# Recognition of a Rhodothermus PAS domain protein by a minibinder

The target, from a Rhodothermus PAS domain S-box-containing protein: MRPLSALCSEPVSLVVDREGVIRSVSPGHMGWLRAGRHRLLGHPWWELIHPNDRQQVVQRVRSMQRGQEKPEGWRVRVRSGSGTWRWIQMTAKRQPGGFIRLSLNQMNVAG

The starting minibinder, 88 residues long: MKIEDLKPIIAYYEEEPEPVVIFSYTERKGDKETEFRFFFESPNNVNVYVYRYNGNGIPEKEEKLPYTPEIKELIKELRERFKKIISQ

Co-folded model of the target and the binder:
Amino acid sequence: MRPLSALCSEPVSLVVDREGVIRSVSPGHMGWLRAGRHRLLGHPWWELIHPNDRQQVVQRVRSMQRGQEKPEGWRVRVRSGSGTWRWIQMTAKRQPGGFIRLSLNQMNVAG
Amino acid sequence: MKIEDLKPIIAYYEEEPEPVVIFSYTERKGDKETEFRFFFESPNNVNVYVYRYNGNGIPEKEEKLPYTPEIKELIKELRERFKKIISQ
Repeated sequence: MRPLSALCSEPVSLVVDREGVIRSVSPGHMGWLRAGRHRLLGHPWWELIHPNDRQQVVQRVRSMQRGQEKPEGWRVRVRSGSGTWRWIQMTAKRQPGGFIRLSLNQMNVAG
Repeated sequence: MKIEDLKPIIAYYEEEPEPVVIFSYTERKGDKETEFRFFFESPNNVNVYVYRYNGNGIPEKEEKLPYTPEIKELIKELRERFKKIISQ
């Protein structure tokens, strides 16, 4: 049986289309993110991102879609289903058809 | 709100082969936006959500709407569109 802390730290993966709309979500969405599938699917992914972080992270993902930036990962704040902002590490990986897979991982507290 | 103003979004849960379809409509009043979403997981499994946004781009509230007569009528019409989409 997995410890409860491991369940809370499960990564969340989103597949977004060319317009940034979330078209697919991994099973871990109810862990630390506490966001039901109905809240995630069909919304632009940047709605999860803190307003002060949005412009930079959206531009970085778009640059990666154009082949201009390495997918090293970014520290951003995301809003959980409980309304709290959490620092996470986001990575992005190009997918067929111009889609992007965004991986959202809870950061280690040492960071 | 007119039925043709609701645009479909086809999406998936990664672990499930069947698509879901979201029909959404946004009303704007001043700097506030209200988004209505009809979230179809199957012909007879639909939930209606409302999201309210203030002028700073931060969503304030999510509500699940009850099935009022008006909502039920919209669901009936959207169900036919849903069936047509998933049968393609």

The binder's first strand pairs with a target strand through backbone hydrogen bonds to Arg23 and Val25. Side chains from the binder's sheet cover the target loop bearing Leu41, Gly42 and His43, and the neighbouring helical residues Arg37 and His38. All structures and outcomes here are a structural model's predictions, plausible but unverified by measurement.

## 1. A11E, E14D and Y51W

In the starting binder, the first incumbent, Ala11 rests against target Arg23 and Leu41, and Tyr51 against target His43. Binder Glu14 pairs with the backbone of target Val25 and forms a salt bridge with Arg101. Together, the edits greatly lower predicted affinity and are discarded.

No reliable binding arrangement emerges. Glutamate may be too large and polar beside target Leu41, but its effect cannot be separated from the others.

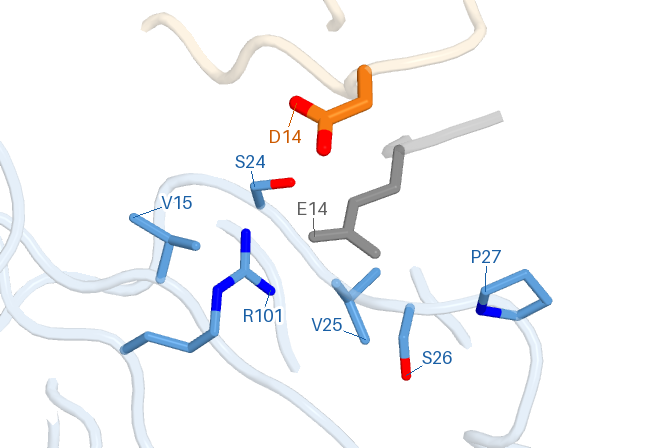
E14D is overlaid on the incumbent's pose near target Val25 and Arg101, with the old side chain gray, the new one orange and target residues blue. Throughout, dashed lines are the polar contacts of just the one model drawn; a bond that most other predictions lack is treated as absent in the text.

## 2. A11G, R37W and Y49F

Besides Ala11, this design replaces binder Arg37, which hydrogen-bonds to target His43 and the backbone of Leu41 and Gly42, and binder Tyr49, which contacts target His38. The result is predicted to bind far more loosely than the incumbent, which stays.

The model cannot place it with confidence. Glycine tends to destabilize strands, and tryptophan could crowd the target loop; either might contribute.

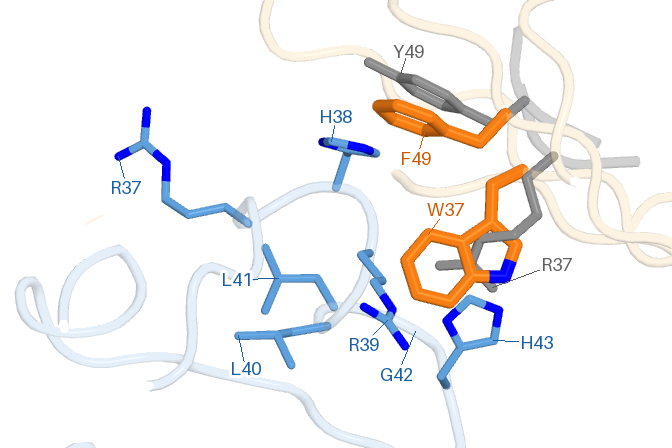
R37W and Y49F are overlaid on the incumbent's pose near target His38, Leu41 and His43.

## 3. I10R, Y13H and R37Y

Binder Ile10 hydrogen-bonds through its backbone to target Arg23, binder Tyr13 lies against target Arg37 and Leu41, and binder Arg37 engages the loop. Per the model, these edits probably reduce affinity sharply, and none is kept.

Without a dependable pose, the cause remains open. A smaller ring at 13 could cover less surface, while a bulky ring at 37 could fit poorly.

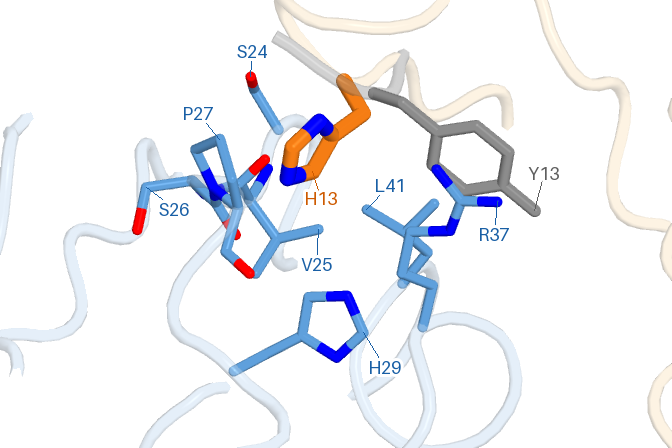
Y13H is overlaid on the incumbent's pose among target Pro27, His29 and Arg37.

## 4. A11D

Only binder Ala11 changes, giving up the methyl group that meets target Arg23 and Leu41. Checked in silico, A11D looks like a large downgrade and is dropped.

No convincing complex forms in the model, although target Arg23 offers an opposite charge. The likely explanation is that this site is snug and partly nonpolar, so a carboxylate sheds water without adequate compensation. The glutamate in design 1 would face the same cost.

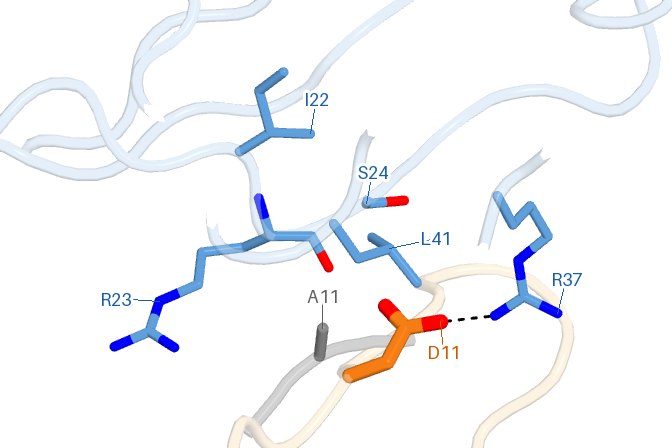
A11D is shown with target Arg23 and Leu41.

## 5. R37H

Binder Arg37, with its hydrogen bonds to target Leu41, Gly42 and His43, now changes alone. This edit greatly raises predicted affinity, and the design becomes the incumbent.

His37 lies against target Gly42 and His43 without those bonds. Binder Tyr12 gains a backbone hydrogen bond with target Val25, while binder Glu35 loses its bond to target His43 and approaches the like-charged Glu47. A compact ring may let the strands pair more fully, outweighing these costs. The larger tryptophan and tyrosine tried earlier may not allow this, though both came with other edits.

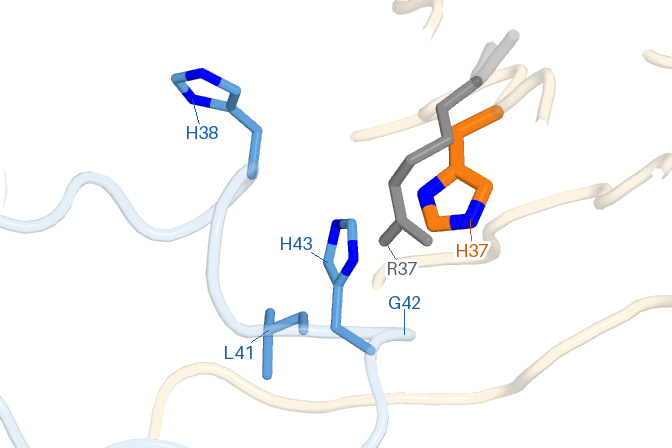
R37H is shown beside target Gly42 and His43.

## 6. Y51F

In the incumbent, binder Tyr51 contacts target His43 and hydrogen-bonds to the backbone of His38. With Y51F, binding is expected to be looser, so the incumbent stands.

Phe51 touches both target histidines, but binder Ile9 and His37 lose contact with target Gly42. The missing hydroxyl plausibly helps position the sheet in this sequence context.

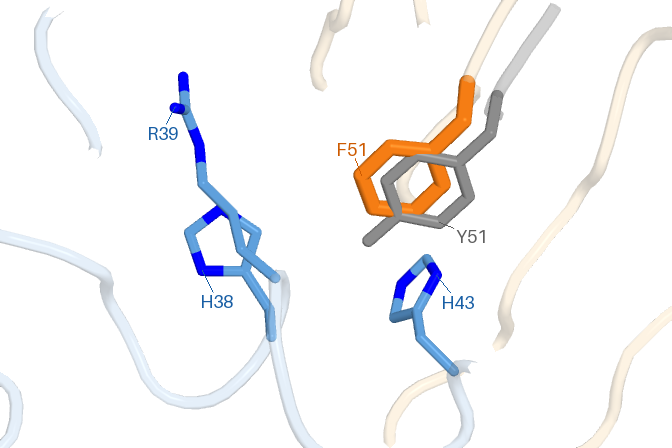
Y51F is shown with target His38, Arg39 and His43.

## 7. I22L

Binder Ile22, on the second strand, sits against target Leu41. The model indicates that I22L probably weakens binding severely, and isoleucine stays.

No trustworthy pose shows why. Leucine has the same volume but branches farther from the backbone and favors strands less, so shape or sheet stability may matter beyond hydrophobicity.

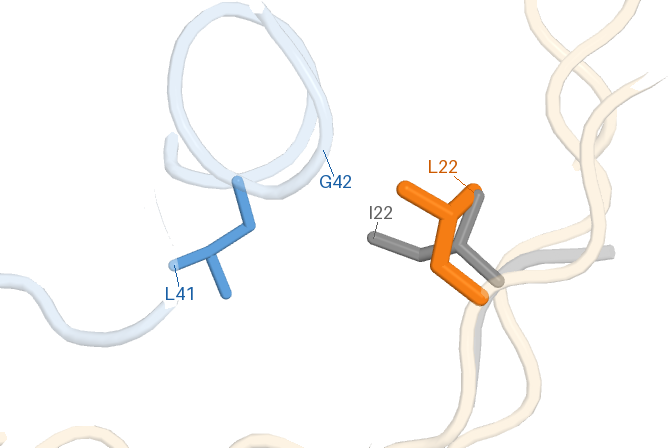
I22L is overlaid on the incumbent's pose beside target Leu41 and Gly42.

## 8. Y13F, E16D and E62D

Binder Tyr13 now nestles among target Val25, Pro27, His29 and Arg37, hydrogen-bonding to His29 and the Pro27 backbone. Binder Glu16 and Glu62 form salt bridges with target Arg37 and Arg39, respectively. In computation, the combination looks like a major step down and is rejected.

Its placement is uncertain. Phenylalanine lacks the hydroxyl and aspartate has less reach than glutamate, so any of these conservative edits could break a polar contact.

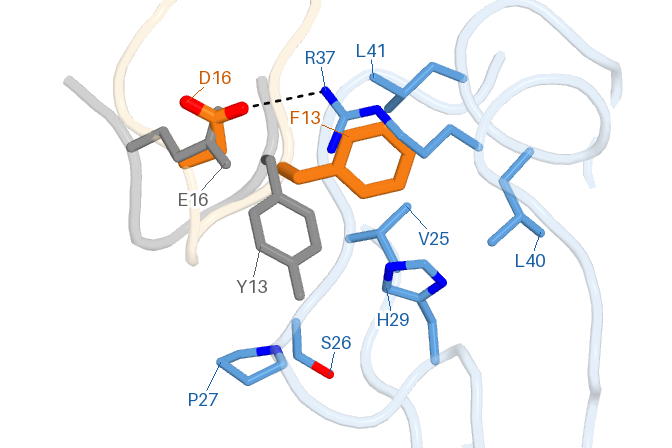
Y13F and E16D are shown with target Pro27, His29 and Arg37.

## 9. I9R, E15D and I22A

Binder Ile9 contacts target Val21, Arg23 and Gly42, while binder Glu15 and Ile22 meet target Pro27 and Leu41, respectively. The effect is a steep fall in predicted affinity, leaving the incumbent in place.

The model finds no settled arrangement. Arginine might repel target Arg23, and alanine might leave a cavity beside Leu41, but neither edit is isolated.

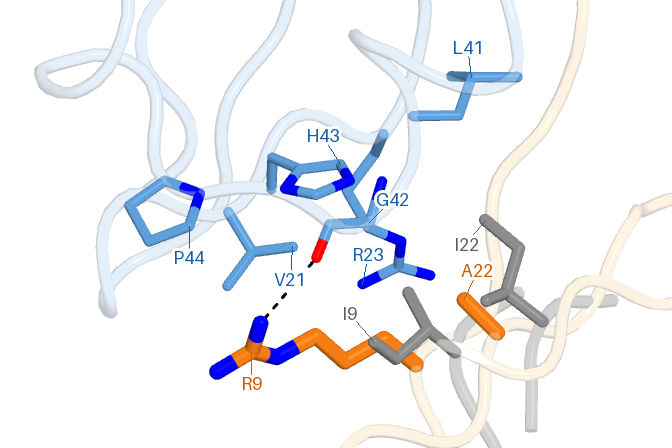
I9R and I22A are shown with target Val21, Arg23 and Leu41.

## 10. Y13Q, E16Q and Y49N

Binder Tyr13 and Glu16 both engage target Arg37, and binder Tyr49 covers target His38. Modelled binding is much looser than the incumbent's, and the edits are set aside.

Gln13 contacts and hydrogen-bonds to target Arg37 but abandons Val25, Pro27 and His29. Gln16 finds no lasting partner, and Asn49 only grazes target His38. Lost aromatic surface and the lost salt bridge probably share responsibility.

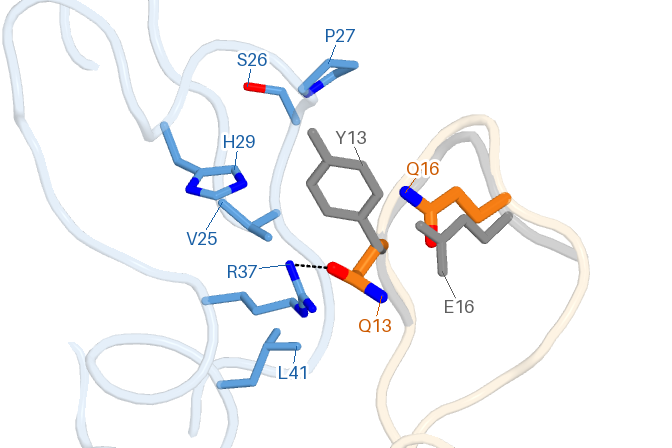
Y13Q and E16Q are shown near target Val25, Pro27, His29 and Arg37.

## 11. E14G

Binder Glu14 lies along target Val25 and Ser26, bonding to the Val25 backbone and pairing its charge with Arg101. According to the model, E14G probably leaves affinity about the same, and it is not adopted.

Gly14 retains the backbone bond, and binder Tyr12 gains one to target Ser24, while binder Glu15 and Glu16 lose their contacts with target Pro27 and Arg37. The backbone apparently matters more here than the salt bridges, perhaps because water competes for those charges.

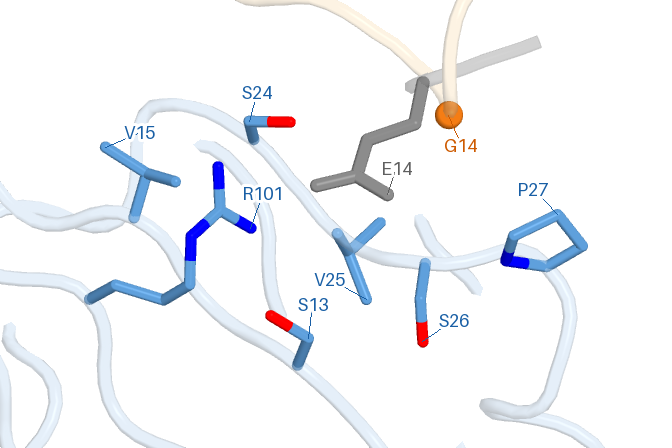
E14G is shown with target Val25, Ser26 and Arg101.

## 12. S24K, Y49W and Y51F

Binder Ser24, on the second strand, has no persistent target contact. Binder Tyr49 and Tyr51, on the fourth, meet target His38 and His43. Assessed computationally, the combination looks like an upgrade, and all three edits join R37H in the incumbent.

Lys24 brushes target Gly42, Trp49 rests on target His38, and Phe51 spans target His38, Arg39 and His43. Binder Glu62 gains packing against His38 too. Binder Glu35 no longer sits close to target Glu47, and binder His37 leaves target Gly42. Since Y51F alone is unfavorable, its companions seem to offset or alter its effect, perhaps through tryptophan's broader ring, although lysine may also contribute.

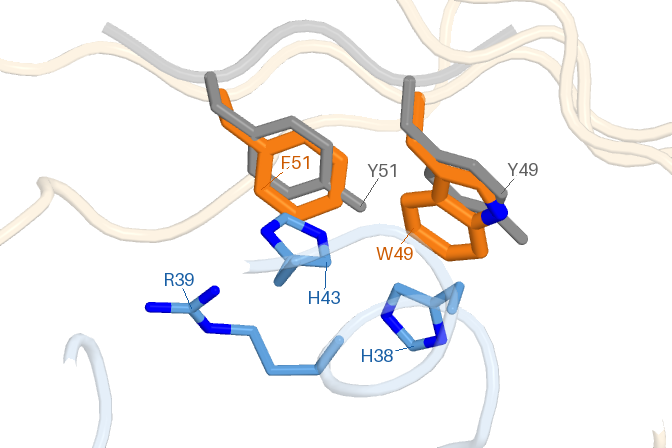
Y51F and Y49W are shown with target His38, Arg39 and His43.

## 13. I9L, E15D and P59L

Binder Ile9 meets target Val21, Arg23 and Gly42, and binder Glu15 meets target Pro27. The backbone of binder Pro59 hydrogen-bonds to target Arg79. Per the model, the edits probably cut affinity drastically, so the incumbent remains.

No credible pose results. Removing proline could loosen its loop, and shortening Glu15 could cost packing, but the contacts cannot decide between these explanations.

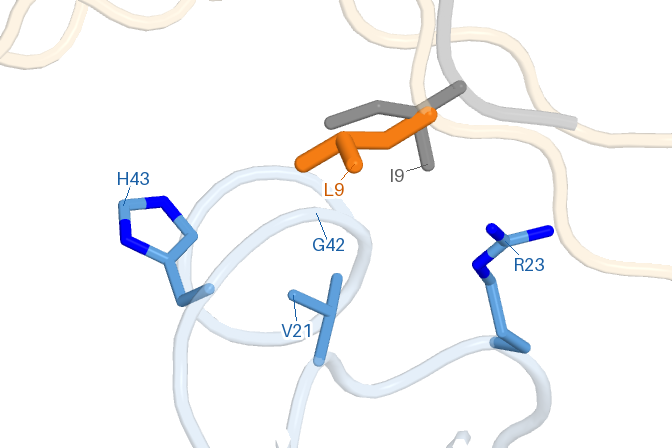
I9L is overlaid on the incumbent's pose near target Val21, Arg23 and Gly42.

## 14. I9L

Binder Ile9, against target Val21, Arg23 and Gly42, now changes by itself. In silico, I9L looks like a wash and is not retained.

Leu9 keeps target Val21 and Arg23 and loses Gly42. This tolerance suggests that the decline in design 13 involves E15D, P59L or an interaction among the edits.

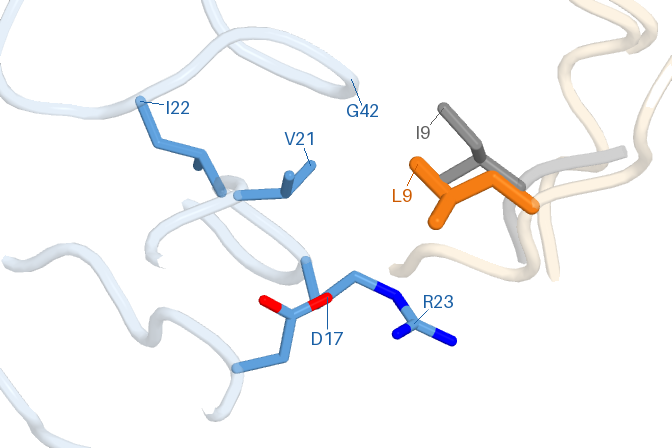
I9L is shown with target Val21, Arg23 and Gly42.

## 15. V20I

Binder Val20, on the second strand, makes no consistent contact with the target. V20I leaves predicted affinity essentially unchanged, and valine stays.

Ile20 just reaches target Arg37 and Leu41, probably burying too little additional surface to matter.

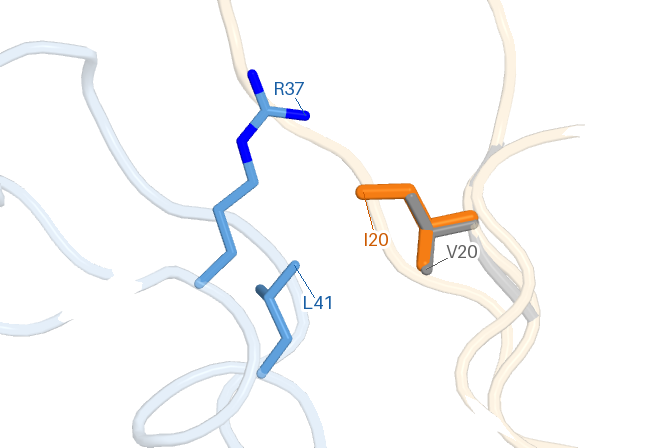
V20I is shown with target Arg37 and Leu41.

## 16. I10D, N56I and E62Y

Binder Ile10 bonds through its backbone to target Arg23, binder Asn56 skims target Pro51, and binder Glu62 contacts and hydrogen-bonds to target His38. The design is computed to bind far more loosely than the incumbent and is discarded.

Its geometry is unresolved, as is the cause. Aspartate could weaken the pairing strand, or tyrosine could crowd target His38.

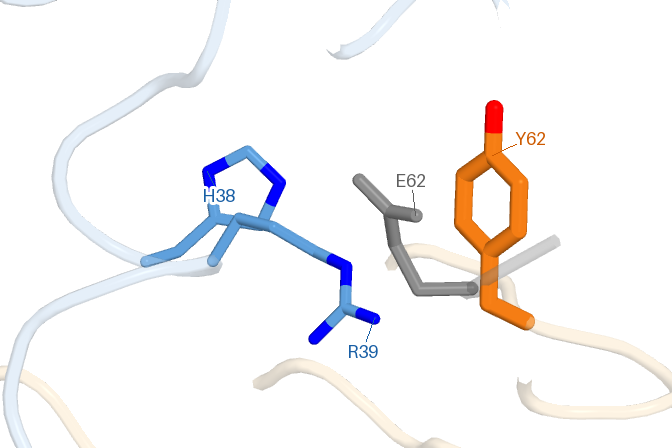
E62Y is overlaid on the incumbent's pose beside target His38 and Arg39.

## What the target asks of a binder

Design 12 is the best overall, carrying S24K, R37H, Y49W and Y51F, and is predicted to bind far better than the start.

Its sequence: MKIEDLKPIIAYYEEEPEPVVIFKYTERKGDKETEFHFFFESPNNVNVWVFRYNGNGIPEKEEKLPYTPEIKELIKELRERFKKIISQ

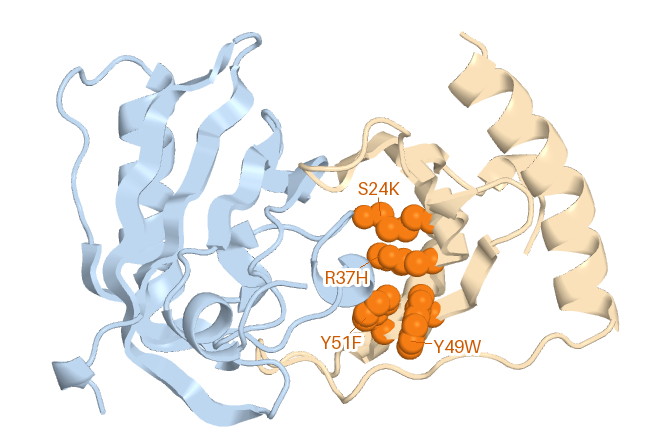
The whole final complex shows the target in pale blue and the binder in pale orange, with side chains that differ from the start as orange spheres.

The predictions favor backbone pairing of binder residues 12 and 14 with target Arg23 and Val25, beside a close nonpolar fit around target Leu41. Binder Ala11, Ile22 and the untested Phe39 supply that fit. They also favor compact histidine at binder position 37 against target His43 and, on evidence from combined edits only, tyrosine at 13 and the Trp49 and Phe51 pair over target His38, accompanied by binder Lys24.

The model tolerates leucine at binder position 9, glycine at 14 and isoleucine at 20, each individually. It disfavors a carboxylate at 11, leucine at 22 and removal of the Tyr51 hydroxyl alone, and casts doubt on larger rings at 37. Overall, the predictions favor side chains shaped to let the sheet settle against the target, even at the cost of some side-chain hydrogen bonds.